Reshaping a minibinder against ribosomal protein L11 methyltransferase

The surface this binder covers is a largely nonpolar patch of target helices and neighbouring strands, with polar side chains and a tryptophan around its rim. The target is 50S ribosomal protein L11 methyltransferase from Xanthomonadaceae, possibly a single domain of it. The 73-residue binder meets it mainly through its first strand and a helix.

Target sequence: ERLGGGDVLDFGCGSGILALAALKLGAVYAVGVDNDPQALLASRENALRNRVAERLEVYLPAEAPVRRYPVVVANILASTLVALAERLAGYVAPGGRLALSGILRGEEEEVLRCYAVWLDVLGCEEEDGWIRIDGVRRC

Starting binder: MIKFDDADELGDLEVVIDVKGKKVYLEINPKEAKYRLVAEEGVDEDDLEDLEYKLNQALSVIIEDFAPDEDDN

Predicted starting complex, target first:
Amino acid sequence: ERLGGGDVLDFGCGSGILALAALKLGAVYAVGVDNDPQALLASRENALRNRVAERLEVYLPAEAPVRRYPVVVANILASTLVALAERLAGYVAPGGRLALSGILRGEEEEVLRCYAVWLDVLGCEEEDGWIRIDGVRRC
Amino acid sequence: MIKFDDADELGDLEVVIDVKGKKVYLEINPKEAKYRLVAEEGVDEDDLEDLEYKLNQALSVIIEDFAPDEDDN
């Protein structure tokens, strides 16, 4: 079941591409979080452009609602993924999915070790020197 | 009612990104994991490569988590 009160959290949302794509693929709602206010503005503008503004909410990290999501994606630097691991894992509902990207080859062992506390890892794939890690939150 | 809406064929999602003061225009079809990209003149090639890399990573993840039950994507 992928439906819930926000469906997907896009941590580090930038211009909103991930969140907006999720909405087009069937997510009910999306939440974007980014520490750059210009990213929040851009995300809202793109949501308006695509007529889904009512289904996207964006926040600075300090203002993001404290809640869990069935799907969390984060495409940010490995050092940030490690630094924020407890918080990012905390956004994932039990049985939910977490996808981590933005990881350079050679950095994946630290990220895997860090997140193994909370996740069952489904995959660790490399594309052109970049790593993507997918996992499921344990109960 | 029959519609000739071809938004689902290609470019179902339209995104504008600011790269160091210049615009990059994206037309994305999430279902087919395809996109078109048109950058304003002068956008750095390394920045475009990074953007395309992140886009491909994102589409791959979203398709895996939101794909229809029986469709090929």
């Amino acid at each position: 079941e992928r439906l819930g009160g926000g469906d997907v959290l896009d941590f580090g949302c930038g211009s909103g591409i991930l969140a907006l794509a999720a909405l087009k693929l069937g997510a009910v709602y999306a939440v974007g979080v980014d520490n750059d206010p210009q990213a929040l503005l851009a995300s809202r503008e793109n949501a308006l452009r695509n007529r889904v503004a009512e289904r996207l909410e964006v926040y600075l990290p300090a203002e993001a609602p404290v809640r869990r999501y069935p799907v969390v994606v984060a495409n940010i630097l490995a050092s940030t993924l490690v630094a924020l691991a407890e918080r990012l894992a905390g956004y994932v509902a039990p049985g939910g999915r977490l996808a981590l990207s933005g990881i350079l080859r050679g950095e994946e062992e630290e990220v895997l070790r860090c997140y193994a506390v909370w996740l069952d890892v489904l995959g660790c794939e490399e594309e052109d020197g970049w790593i993507r890690i997918d996992g499921v939150r344990r109960c | 009612m029959i519609k000739f809406d071809d938004a689902d064929e290609l470019g179902d999602l339209e995104v504008v990104i600011d790269v160091k003061g210049k615009k990059v225009y994206l037309e994305i079809n999430p279902k087919e994991a395809k996109y078109r990209l048109v950058a304003e003149e002068g956008v750095d090639e390394d920045d475009l490569e990074d953007l395309e890399y992140k886009l491909n990573q994102a589409l791959s993840v979203i398709i895996e988590d939101f794909a229809p039950d029986e469709d090929d994507n």

All structures and binding changes here are computed by a model, not measured. Each mutant is built on the best design so far, called the template. Substitutions are always in the binder, and the residues they contact are the target's.

1. The first mutant combines L51M, S60G, I62E and A67H. L51 makes no lasting contact, S60 grazes R132, I62 nestles among L18, A21, A22 and L25, and A67's backbone hydrogen-bonds to R2. Is predicted binding better or worse? Result: Worse. The binder shifts, and none of the new residues holds a contact. A charge at position 62 probably suits that greasy patch poorly.

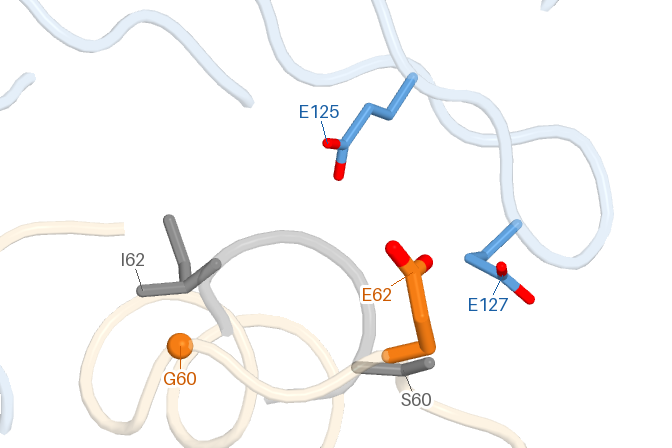
I62E and S60G near target E125 and E127, with the old binder overlaid on the new pose; old side chains are gray, new ones orange and target residues blue. The close-ups each come from a single predicted structure, whose polar contacts are dashed; the description keeps to bonds found in a majority of the models.

2. Binder E14 lies against R49 and makes a backbone hydrogen bond to N50, while K54 brushes N75. What is the net effect of E14Y and K54R on modelled binding? Result: No net effect. The contacts persist, suggesting that position 14 needs no negative charge.

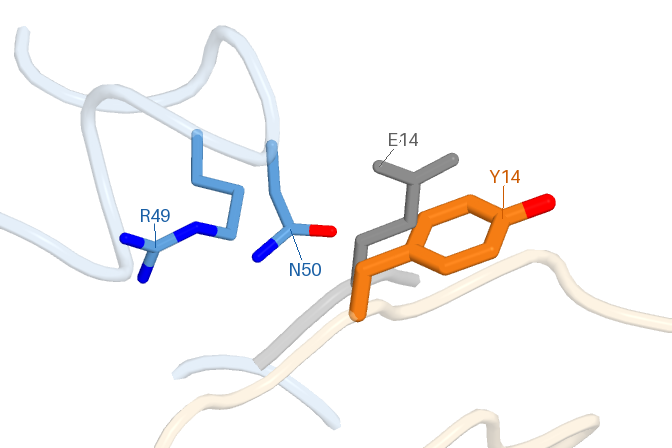
E14Y beside target R49 and N50.

3. What do D12R, V16A, I17V and Q57L do to predicted affinity? D12 and Q57 touch only lightly, V16 meets N46 and R49, and binder I17 meets target I17. Result: They lower it. A16 keeps its backbone bond to N46 but loses R49, a possible cost even though V17 adds S15 and L57 settles against S101 and R132.

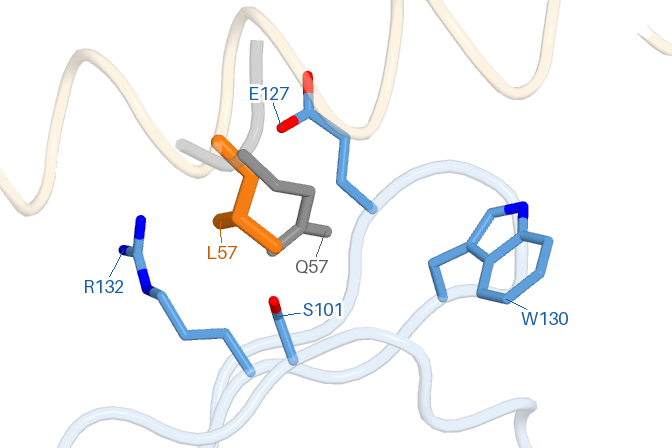
Q57L among target S101, E127, W130 and R132.

4. V16Q alters the same strand position, and Y53F removes the hydroxyl from a ring that contacts E127 and W130 and hydrogen-bonds to W130's backbone. Does modelled binding improve or worsen? Result: It worsens. F53 lies against D128 and W130 without that bond, while Q16 gains one to R49. Either substitution could be responsible.

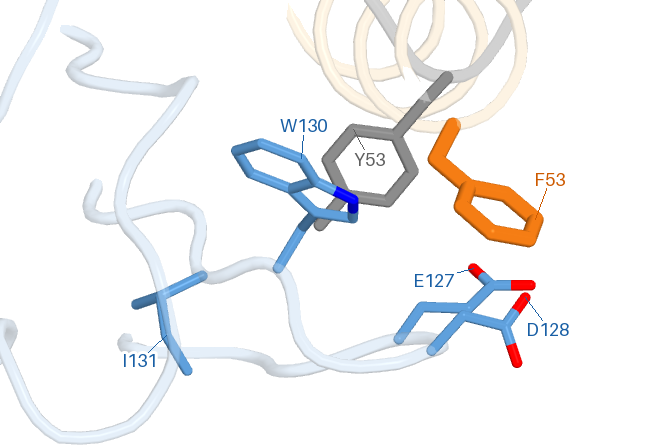
Y53F near target E127, D128, W130 and I131.

5. Binder L13 fits against L20, A21, K24 and N50, and Q57 skims the area around W130. What is the predicted net effect of L13A and Q57R? Result: A net loss. R57 leans on W130, but A13 reaches only K24. Lost nonpolar contact may explain the drop in this pose.

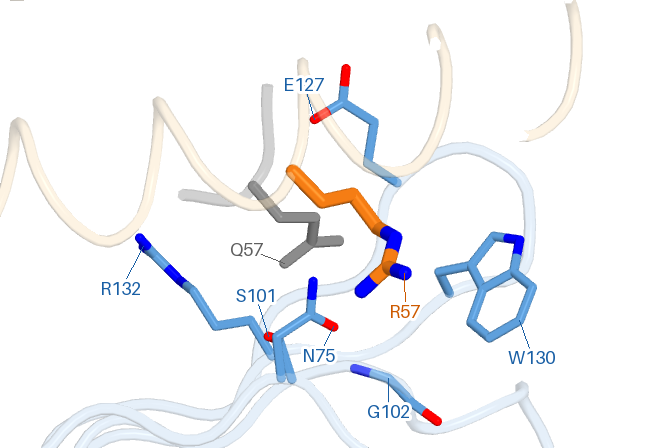
Q57R with target N75, S101, W130 and R132.

6. E14D, V15H and I17V alter the strand facing target I17, N46, R49 and N50, while I62V shortens the side chain beside L18. What happens to predicted affinity? Result: It falls sharply. The binder shifts, H15 moves to L20 and K24, binder L13 loses most of its contacts, and V62 retains only A22. Disturbing strand and helix together is probably too much.

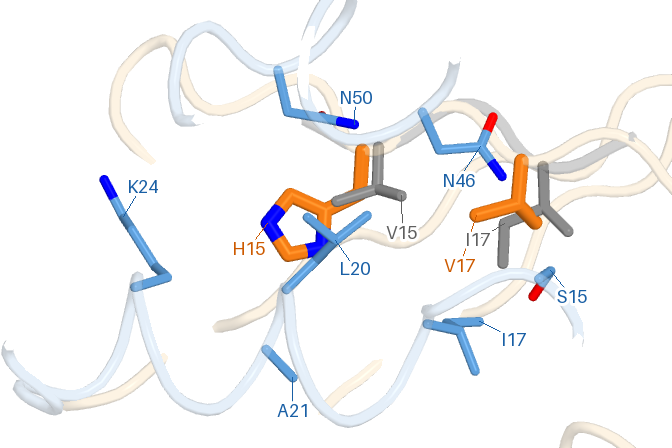
V15H and I17V near target S15, I17, L20 and K24, with the old binder overlaid on the new pose.

7. Of the residues replaced in V15I, V38R, P68E and D69E, only V15 steadily touches the target, at I17 and N46. Is predicted binding better or worse? Result: Neither. I15 keeps those partners, so an extra carbon seems tolerated, and the other positions stay peripheral.

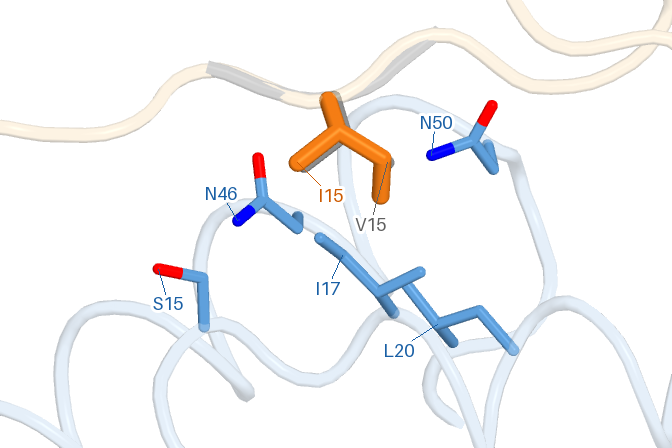
V15I beside target I17 and N46.

8. V15T puts a hydroxyl beside target I17 and N46, and I62M replaces the branched side chain on the L18 patch. What is the net effect on computed binding? Result: A net loss. T15 keeps its neighbours, while M62 trades A21 and L25 for V73. Added polarity or methionine's flexibility could be the cost.

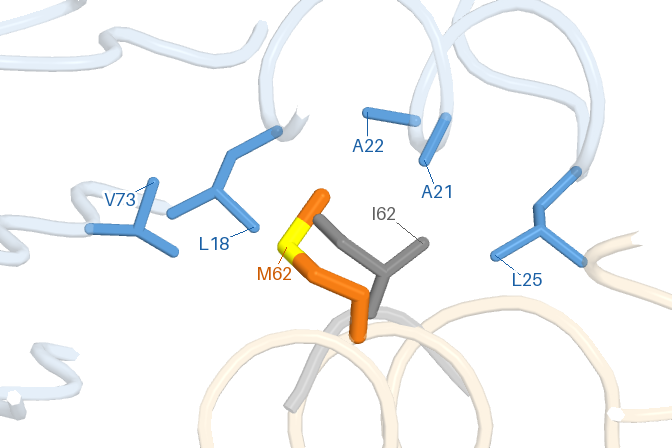
I62M among target L18, A21, A22, L25 and V73.

9. L13F, E14K, I17N and K31S replace residues touching the L20 patch, R49, target I17 and, faintly, L25, respectively. What do they do to predicted affinity? Result: They lower it. F13 keeps leucine's partners, but K14 leaves R49, perhaps through charge repulsion. N17 exchanges its nonpolar contact for a hydrogen bond to S15.

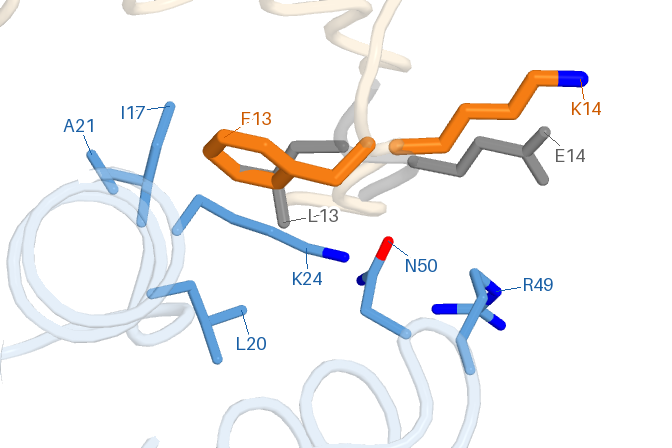
L13F and E14K near target L20, K24, R49 and N50.

10. Binder L51 has no regular partner, while D65 touches V71 and forms a salt bridge with R97. Do L51F and D65Y make modelled binding better or worse? Result: Neither. F51 reaches target I17, and Y65 contacts L3, V71, R97 and A99 and hydrogen-bonds to D134. These gains may merely offset the lost salt bridge.

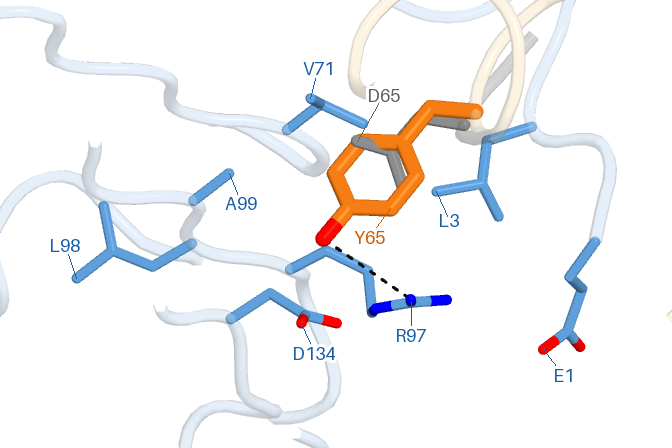
D65Y among target L3, V71, R97, A99 and D134.

11. E14H changes the residue beside R49 and N50, and I17T the one against target I17. What is the predicted net effect? Result: No net effect. H14 preserves its contacts, and T17 hydrogen-bonds to S15. Binder L26 now touches target I17, possibly compensating.

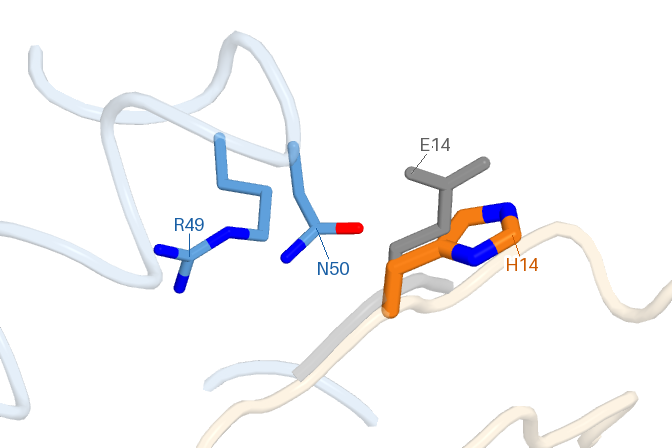
E14H beside target R49 and N50.

12. Y53H, K54R, A58G and D65I all lie in the helix, where the old residues meet W130, N75, L18 and R97, respectively. What happens to predicted affinity? Result: It rises, and this mutant becomes the template. H53 and R54 both contact W130, and R54 makes a backbone hydrogen bond with N75. I65 keeps V71 without the salt bridge. Tiny G58 may let the helix settle closer, but no substitution is isolated, and K54R brought no gain alongside E14Y.

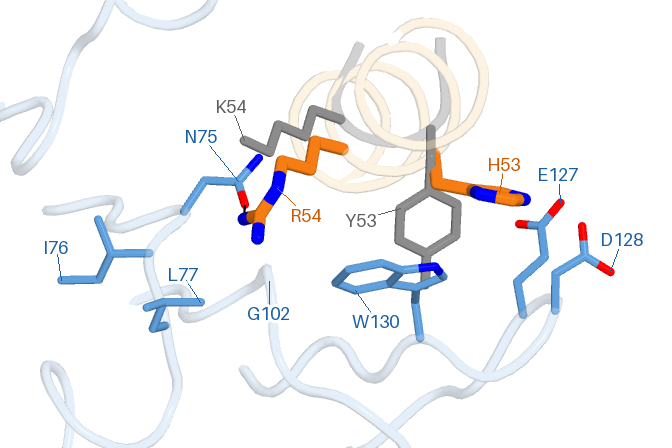
Y53H and K54R near target N75, D128 and W130.

13. Next come V16I, L59A, I62M and F66L. V16 faces N46 and R49, L59 and I62 touch L18, and F66 fills a pocket of V8, A22, L25, A27 and V71. Is predicted binding better or worse? Result: Worse. I16 keeps its partners and M62 spreads further, but A59 nearly loses L18, and L66 misses A27 and V71. The smaller side chains probably underfill the patch.

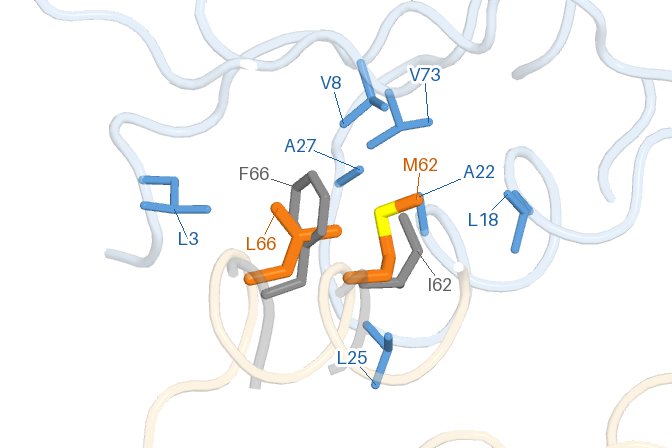
F66L and I62M among target V8, L18, A22, L25 and A27.

14. K34R, R54E, Q57K and F66P replace a residue outside the interface, two against W130, and the ring in the V8 pocket. What is the net effect on modelled binding? Result: A large loss. E54 loses W130 and the N75 bond, K57 loses a bond to R132's backbone, and P66 touches only R97. Proline likely empties the pocket and disturbs the helix end.

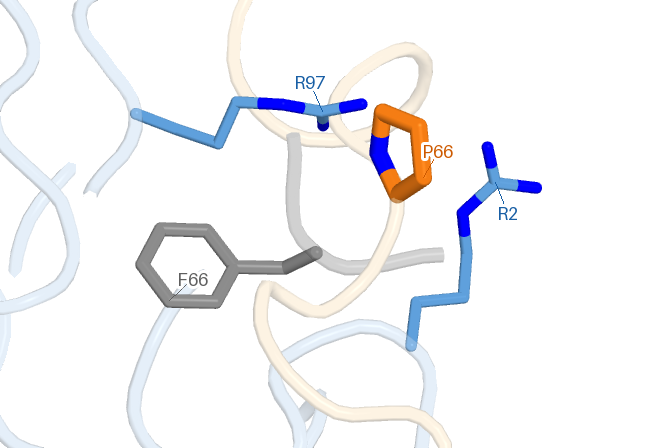
F66P near target R2 and R97, with the old binder overlaid on the new pose.

15. Binder E9 has no stable contact, and D18 just reaches S15. What do E9K and D18N do to predicted affinity? Result: Nothing meaningful. K9 grazes L25 and N18 has no partner, so these charges seem unimportant.

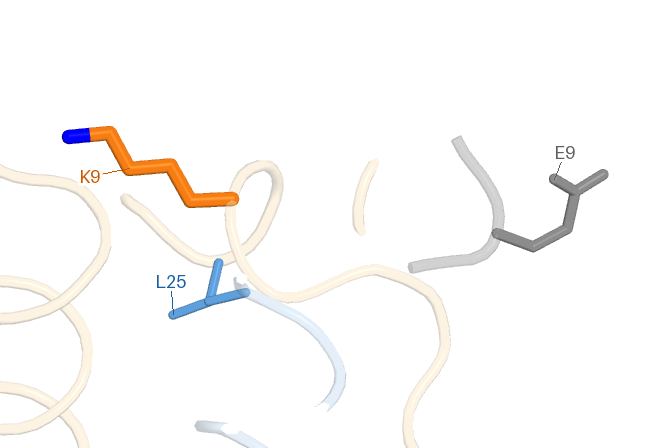
E9K near target L25, with the old binder overlaid on the new pose.

16. L13N and E14Y replace strand residues bordering N50, while H53A and Q57R replace helix residues against W130. Does computed binding improve or worsen? Result: Neither. The binder shifts, and positions 13, 14 and 53 largely disengage. Binder V15 moves to L20, V16 bonds to N50 instead of N46, and R57 bonds to N75. The new arrangement apparently compensates.

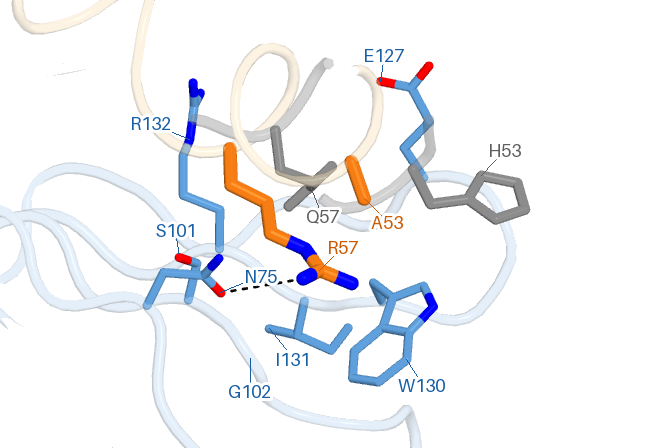
Q57R and H53A near target N75, S101 and W130.

17. Binder N29 makes no persistent contact, and P30 rests on A21 and L25. What is the predicted net effect of N29A and P30L? Result: A net gain, and both are kept. L30 adds K24, and binder Q57 gains a bond to W130's backbone. Leucine plausibly covers the target helix better, though A29, still without contacts, may help shape the loop.

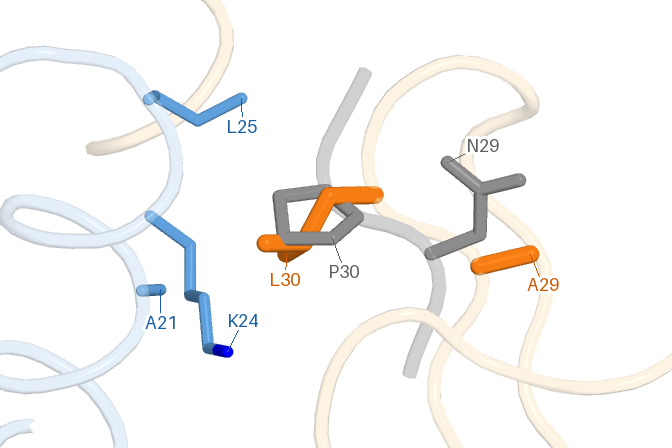
P30L and N29A near target A21, K24 and L25.

This last mutant is the best overall, carrying N29A, P30L, Y53H, K54R, A58G and D65I. It is predicted to bind far better than the start, with a confidently modelled interface.

Final binder: MIKFDDADELGDLEVVIDVKGKKVYLEIALKEAKYRLVAEEGVDEDDLEDLEHRLNQGLSVIIEIFAPDEDDN

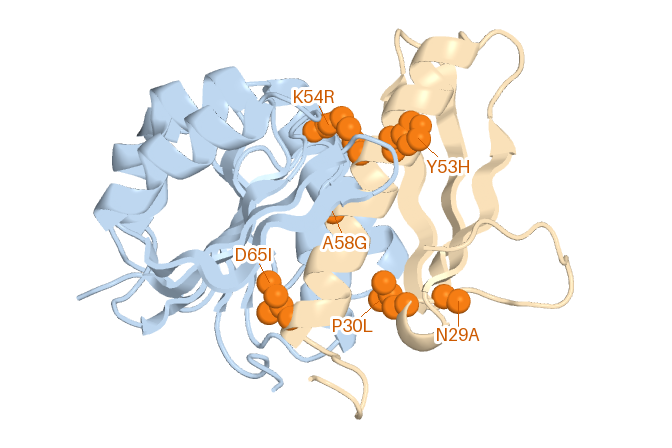
The final complex, with the target pale blue, the binder pale orange and changed side chains as orange spheres.

The predictions favor a well-filled nonpolar core: binder L59 and I62 against target L18, F66 in the pocket by V8 and V71, and L30 over A21 and L25. Along the strand, they favor a branched nonpolar residue at 15 and backbone bonds from positions 14 and 16 to target N50 and N46. Position 14 accepts varied side chains, and L13 suits this pose, though a shifted one does without it.

Around target W130 and N75, the favored set is binder H53, R54 and Q57, with glycine at 58. Position 65 can be nonpolar, with no salt bridge to target R97. The changes to avoid, all seen only in combinations, are acids at 54 or 62, replacements for V16 or I62, and smaller side chains at 59 or 66, especially proline at 66.